Minibinder mutants against a Priestia YolD-like protein

The binder covered a surface of strands and loops on a YolD-like family protein from Priestia, where exposed hydrophobic side chains lay among acidic and basic ones. All structures and outcomes here came from computation, and no affinity was measured.

Target: MNKQPEASQPLLTEEQMEQINFTLIEALHTNKQVYLTYYKNGHRITETGFIQFVDSLGNLFVFIDEVFELKNKMRLSELIDVRFV

Starting binder: SSDPLTKDELADMLQAYEESKGLVPDSTAGARFAALARAVLGSGVEYVTEAEQVELGRLFLVFKLEVRVAREALRAQ

Structure prediction before any mutation:
Amino acid sequence: MNKQPEASQPLLTEEQMEQINFTLIEALHTNKQVYLTYYKNGHRITETGFIQFVDSLGNLFVFIDEVFELKNKMRLSELIDVRFV
Amino acid sequence: SSDPLTKDELADMLQAYEESKGLVPDSTAGARFAALARAVLGSGVEYVTEAEQVELGRLFLVFKLEVRVAREALRAQ
């Protein structure tokens, strides 16, 4: 593990996952805009928008992008980072 | 999205393209997205295949970023 080259999809620590979860829940309840960073098809993608729904047990959340205001159903396991704008 | 893309969701994406295409009239990604989306929506098939979902998502993301850039450029004028 620690001798291998870094992949483009880094592993998250337990502390990072806990912080992401707390921020995601806060964003849901405050409806404040976030930067959302996630991994898809070998690429790290950052988008801006809002969190509309979180189901941690179902490994699911809903992100509303700021450009088109479209609902995006996403898995918590794809999420790398979430931060307030 | 990790869940299968529905035809209703695809129709919403296509509508967003139609409403925004004038901001990026020369978008190759937008034009290709629309052509594939229309073909899928018009096919009579009940579902969007995995290959179609991946390509539609990729093209739409590129177009979305182009729209964001175009809007920022207009705001800076």

The binder's Phe60, Phe63 and Val67 (helix 3) and Ala16 (helix 1) gathered around Phe68 in a target loop. Binder Lys64 paired with target Glu47 and Asp65, while the binder's N-terminal loop reached target Arg75. Each mutant was made from the incumbent, the best binder up to that point.

Mutant 1. The binder was modified through Glu9→Asp + Lys64→Asn + Val67→Ile, and its predicted affinity fell sharply. No reliable placement emerged. Binder Glu9 had lacked a steady partner, and binder Val67 had rested against target Val67 and Phe68. A short, neutral asparagine could not reproduce the salt bridges of Lys64, a plausible cause that was not isolated.

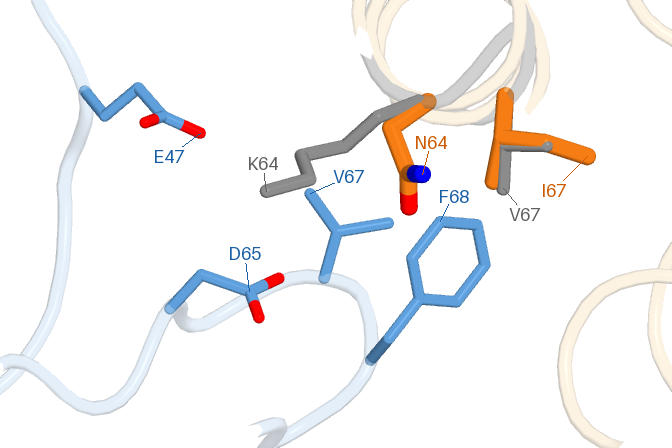
Lys64→Asn + Val67→Ile overlaid on the earlier pose, with old side chains gray, new ones orange, and target Glu47, Asp65, Val67 and Phe68 blue. In every panel, a dashed line is a polar contact in that particular model; a bond that most other predictions lack is treated as absent in the text.

Mutant 2. Scored the Asp3→Leu + Val67→Leu mutant; predicted verdict: detrimental. Binder Leu3 traded a salt bridge to target Arg75 for packing against target Leu60, Lys73, Met74 and Arg75. Binder Leu67 kept the valine's partners, but binder Ser2 lost its hydrogen bond to target Arg75, and binder Arg68 left target Val67.

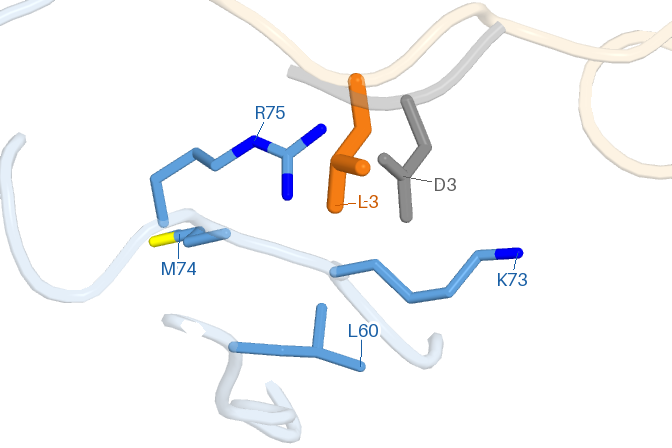
Asp3→Leu beside target Leu60, Lys73, Met74 and Arg75.

Mutant 3. With Ser2→Thr + Lys64→Leu + Arg71→Gly, the binder was expected to bind far less tightly. Its position became uncertain, leaving the Ser2 hydrogen bond's fate unknown. Leucine had no charge for the target's acids, and glycine lacked the side chain through which binder Arg71 had hydrogen-bonded to the backbone of target Val67.

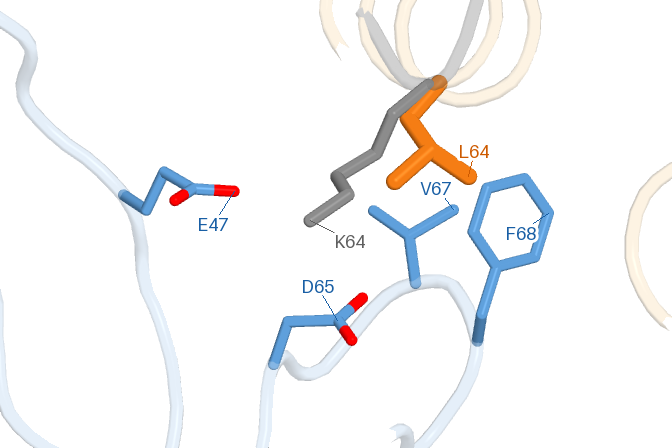
Lys64→Leu overlaid on the earlier pose, near target Glu47, Asp65, Val67 and Phe68.

Mutant 4. Once Ser1→Gln + Phe63→His was in place, the binder was predicted to bind much more loosely. No dependable complex resulted. Binder Ser1 had only grazed target Lys40 and Lys73, so the likelier cost was a polar histidine replacing a ring that had packed against target Phe68.

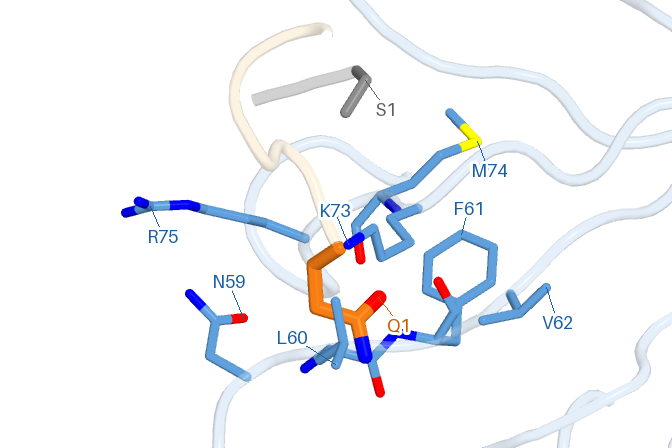
Ser1→Gln overlaid on the earlier pose, near target Leu60, Lys73, Met74 and Arg75.

Mutant 5. Asp3→Asn + Val67→Leu in the binder: predicted to be far poorer than the incumbent. It could not be placed reliably. Asparagine removed the charge that had paired with target Arg75. Mutant 2 differed only at position 3 and fared less badly, suggesting that leucine's packing offered compensation that asparagine could not.

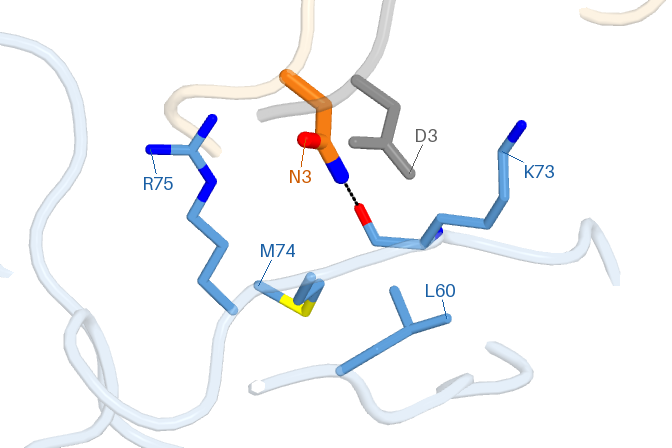
Asp3→Asn beside target Leu60, Lys73, Met74 and Arg75.

Mutant 6. After Leu61→Phe + Val67→Tyr, the modelled binder held the target far more loosely than the incumbent did. Its orientation was unresolved. Binder Leu61 had lain against target Ile45 and Glu47, and binder Val67 against the target's hydrophobic loop. Either site may have lacked room for an aromatic ring.

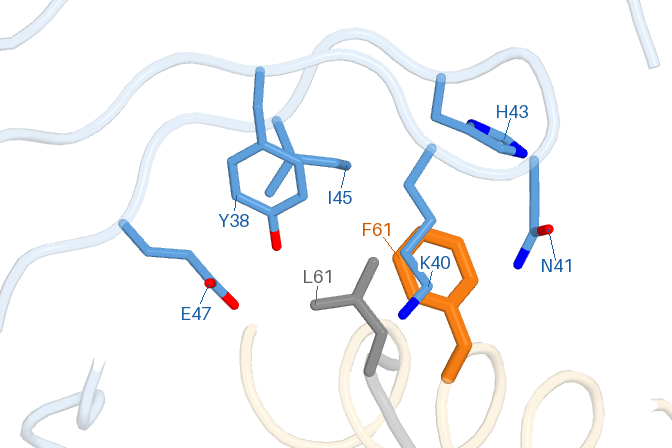
Leu61→Phe near target Tyr38, Lys40, Ile45 and Glu47.

Mutant 7. The binder was altered through Gly57→Glu + Arg58→Asn, and its computed affinity rose. Neither helix 3 position had held a steady contact. Now Glu57 formed a salt bridge with target Lys40, and Asn58 hydrogen-bonded to target Asn41, extending the interface. Binder Lys64 gained a hydrogen bond to target Asn72, while the N-terminal loop exchanged polar bonds to target Arg75 for contacts with target Lys73. This mutant became the incumbent.

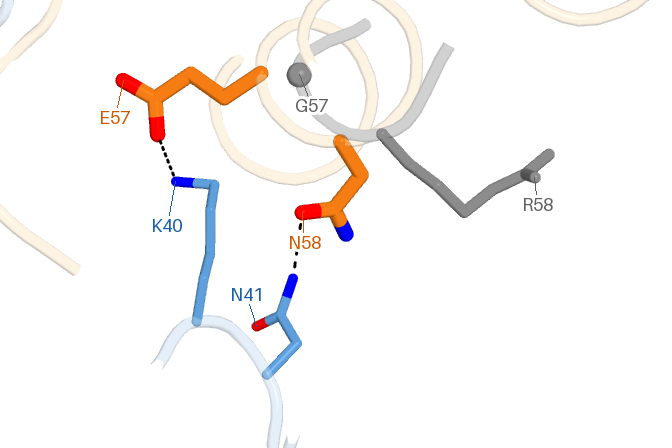
Gly57→Glu + Arg58→Asn with target Lys40 and Asn41.

Mutant 8. Scored Ser1→Ile + Ser20→Val + Asn58→Lys; predicted verdict: strongly detrimental. Binder Ile1 stayed peripheral, and Val20 in helix 1 made fuller contact with target Phe68. Binder Lys58 lost the hydrogen bond to target Asn41 and found no replacement. The recently gained contacts with target Asn72 and Lys73 also disappeared.

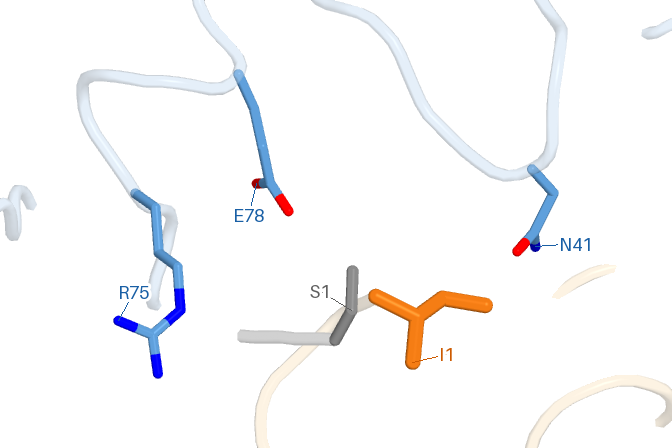
Ser1→Ile with target Asn41, Arg75 and Glu78.

Mutant 9. With Ser1→Asp + Phe60→Tyr, the binder was expected to bind less tightly. Binder Asp1 gained a backbone hydrogen bond to target Arg75, but Tyr60 kept only target Phe68 and lost target Leu70. Its hydroxyl may have suited that nonpolar patch poorly. Elsewhere, hydrogen bonds to target Thr46, Asn72 and Lys73 vanished despite gains at target Asn41.

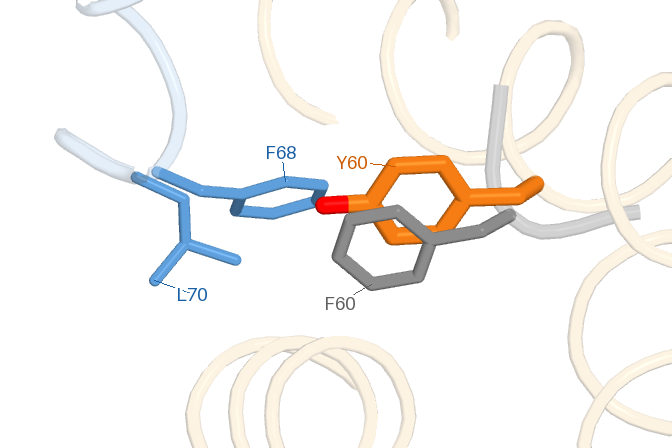
Phe60→Tyr beside target Phe68 and Leu70.

Mutant 10. Once Ser1→Tyr + Ser20→Tyr + Asn58→Glu was introduced, predicted binding loosened. Binder Tyr1 remained marginal, while Tyr20 packed against target Phe68 and hydrogen-bonded to the backbone of target Val67. Binder Glu58 merely brushed target Asn41. That lost hydrogen bond may have mattered, although the contacts gave no clear explanation.

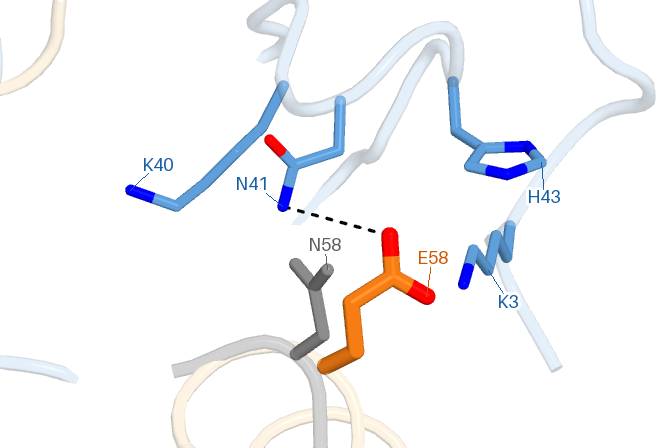
Asn58→Glu near target Lys40, Asn41 and His43.

Mutant 11. Ala16→Glu + Phe63→Tyr in the binder: expected to be much poorer than the incumbent. Both residues still met target Phe68, and Glu16 also reached target Leu70, but the binder shifted and its Lys64 lost the salt bridge to target Asp65. Larger, more polar groups probably fitted badly around the hydrophobic loop.

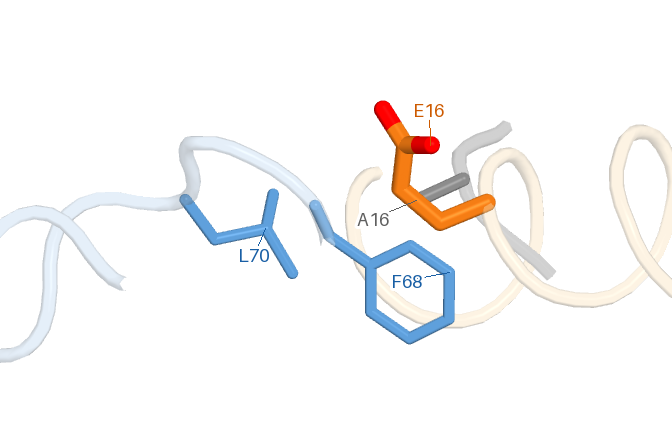
Ala16→Glu beside target Phe68 and Leu70.

Mutant 12. After Asp12→Ala + Lys64→Arg, the modelled binder held the target more tightly than the incumbent did. Binder Arg64 preserved both salt bridges and the hydrogen bond to target Asn72, and binder Leu65 gained packing against target Glu47. Ala12 in helix 1 only skimmed target Leu70, as aspartate had, but removing a charge beside that nonpolar residue may have helped. Both mutations were carried forward.

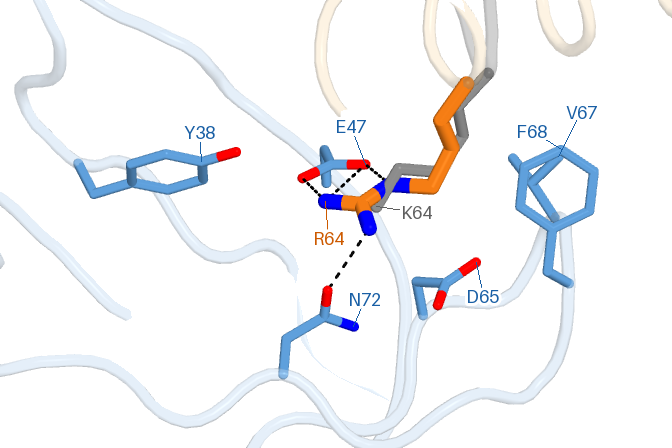
Lys64→Arg among target Glu47, Asp65, Phe68 and Asn72.

Mutant 13. The binder was changed through Ser2→Tyr + Ser20→Phe + Arg71→Leu, and its predicted affinity fell steeply. Binder Tyr2 stayed at the margin, and Phe20 added packing against target Val67 and Phe68. Binder Leu71 still touched target Val67 but could not hydrogen-bond to its backbone. Binder Arg64 and Val67 also lost contact with that residue.

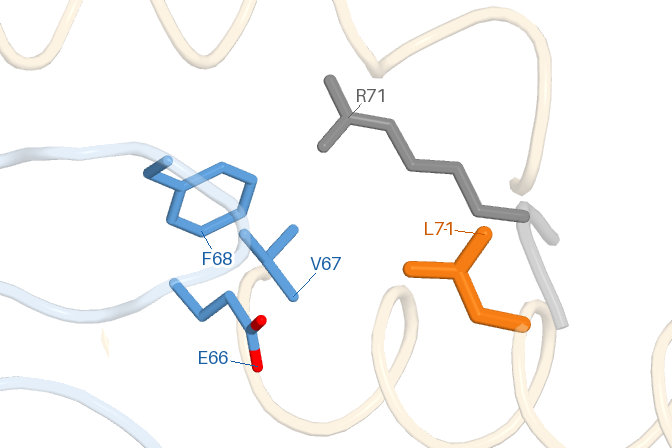
Arg71→Leu beside target Glu66, Val67 and Phe68.

Mutant 14. Scored Asn58→Asp + Leu61→Met + Arg64→Gln; computed verdict: strongly detrimental. No trustworthy arrangement emerged. Binder Asn58 had bonded to target Asn41, and Leu61 had packed against target Lys40 and Ile45. Losing the positive charge at position 64 was again a plausible cause, though all three positions had carried contacts.

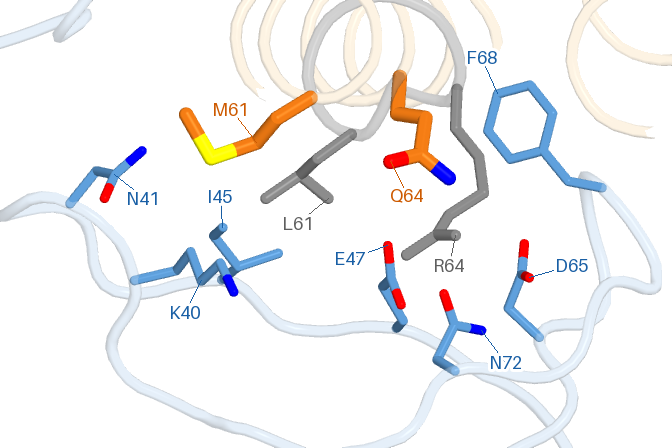
Leu61→Met + Arg64→Gln near target Lys40, Ile45, Glu47 and Asp65.

Mutant 15. With Ala12→Asp + Leu65→Glu, the binder was expected to bind far less tightly. Binder Asp12 returned a charge to the edge of target Leu70. Glu65 in helix 3 gave up leucine's packing against target Ile45 and Glu47 and found no steady partner. Binder Asp3 and Pro4 also lost contacts with target Lys73.

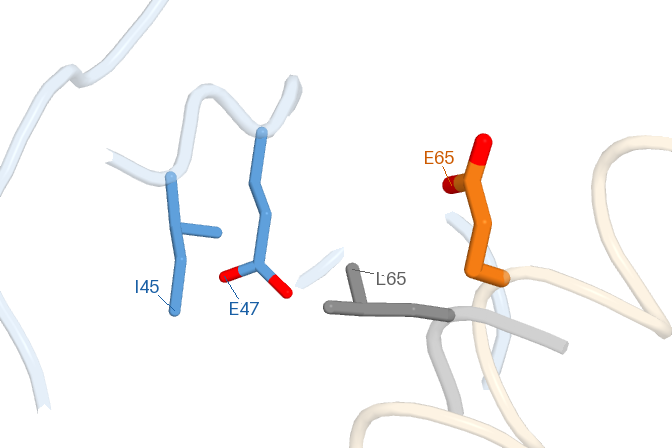
Leu65→Glu near target Ile45 and Glu47.

Mutant 16. Once Ser20→Tyr + Arg68→Ile was in place, the binder was predicted to bind much more loosely. Binder Tyr20 again engaged target Val67 and Phe68. Ile68 in helix 3 kept contact with target Val67 but lost arginine's hydrogen bond to the backbone of target Thr46. Binder Arg71 lost its hydrogen bond too, and the tyrosine apparently could not compensate.

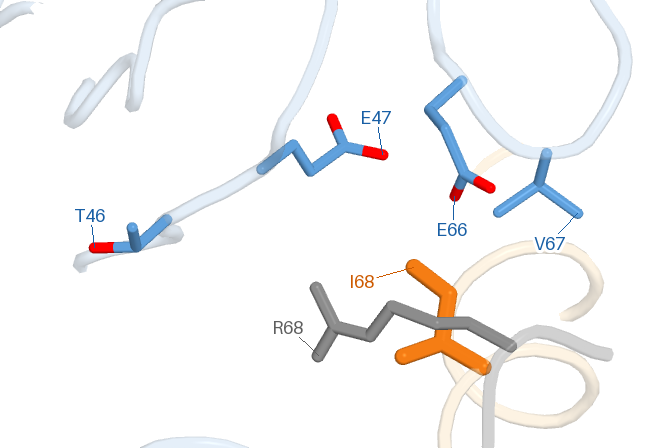
Arg68→Ile with target Thr46, Glu47, Glu66 and Val67.

Mutant 17. Glu9→Tyr + Arg71→Tyr in the binder: predicted to be far poorer than the incumbent. Glu9 in helix 1 had by then formed a salt bridge with target Lys73, which Tyr9 replaced with packing and a hydrogen bond at target Lys71. Binder Tyr71 bonded to target Glu66 instead of the target Val67 backbone. One or both exchanges were presumably unfavorable.

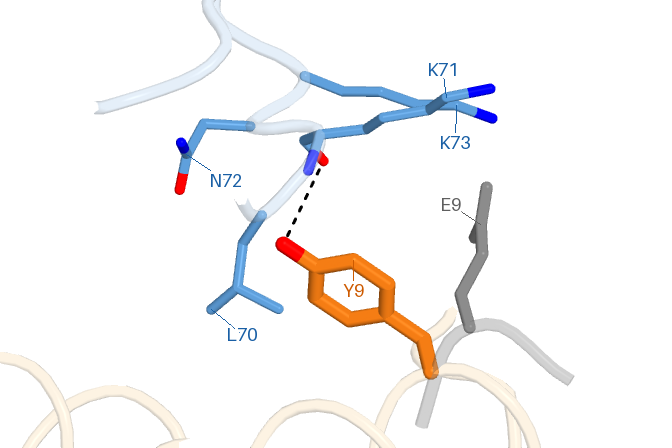
Glu9→Tyr beside target Leu70, Lys71, Asn72 and Lys73.

Mutant 18. After Ala12→Gly + Leu61→Lys, the modelled binder held the target far more loosely than the incumbent did. Its placement was uncertain. Lysine put a positive charge where leucine had packed against target Lys40 and Ile45, possibly causing repulsion. Glycine removed little contact but may have destabilized helix 1.

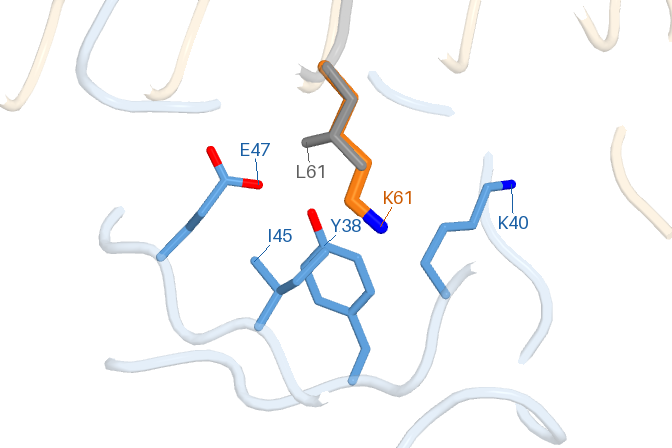
Leu61→Lys overlaid on the earlier pose, near target Tyr38, Lys40, Ile45 and Glu47.

Mutant 19. The binder was modified through Asp3→Val + Arg64→Lys + Leu65→Glu, and its predicted affinity rose. Binder Val3 gave up a salt bridge to target Lys73 and packed against target Lys73, Met74 and Arg75. Binder Ser1 and Ser2 gained hydrogen bonds to target Arg75 and Glu78, respectively. Binder Lys64 kept both salt bridges, though not the bond to target Asn72, and Glu65 again lacked a partner. The improved N-terminal fit may have outweighed those losses. All three mutations were kept.

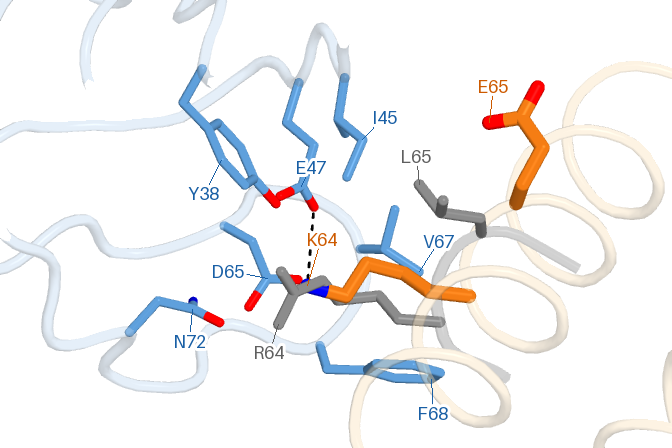
Arg64→Lys + Leu65→Glu near target Ile45, Glu47, Asp65 and Asn72.

Mutant 19 was the best design overall and was predicted to bind far better than the start, from which it differed by Asp3→Val + Asp12→Ala + Gly57→Glu + Arg58→Asn + Leu65→Glu.

Final binder: SSVPLTKDELAAMLQAYEESKGLVPDSTAGARFAALARAVLGSGVEYVTEAEQVELENLFLVFKEEVRVAREALRAQ

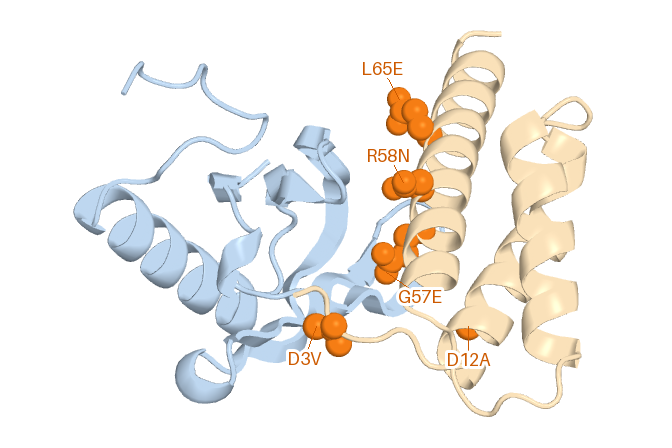
The final complex, with the target pale blue, the binder pale orange and side chains that differ from the start as orange spheres.

Because every mutant combined mutations, preferences at single positions remained inferences. The predictions favored a nonpolar cradle of binder Ala16, Phe60, Phe63 and Val67 around target Phe68, with binder Leu61 against target Ile45. They favored lysine or arginine at binder position 64 for target Glu47 and Asp65, and arginines at binder positions 68 and 71 beside target Val67. At the edges, they favored binder Glu57 and Asn58 facing target Lys40 and Asn41, binder Glu9 and Val3 at target Lys73, and alanine at binder position 12. Glutamate at binder position 65 appeared in both a loss and a gain, so its value was unsettled.

The predictions disfavored designs with a neutral residue at binder position 64, larger or more polar residues in the cradle, or replacements for Leu61. They also disfavored every design with extra bulk at binder position 20, even though it added contacts.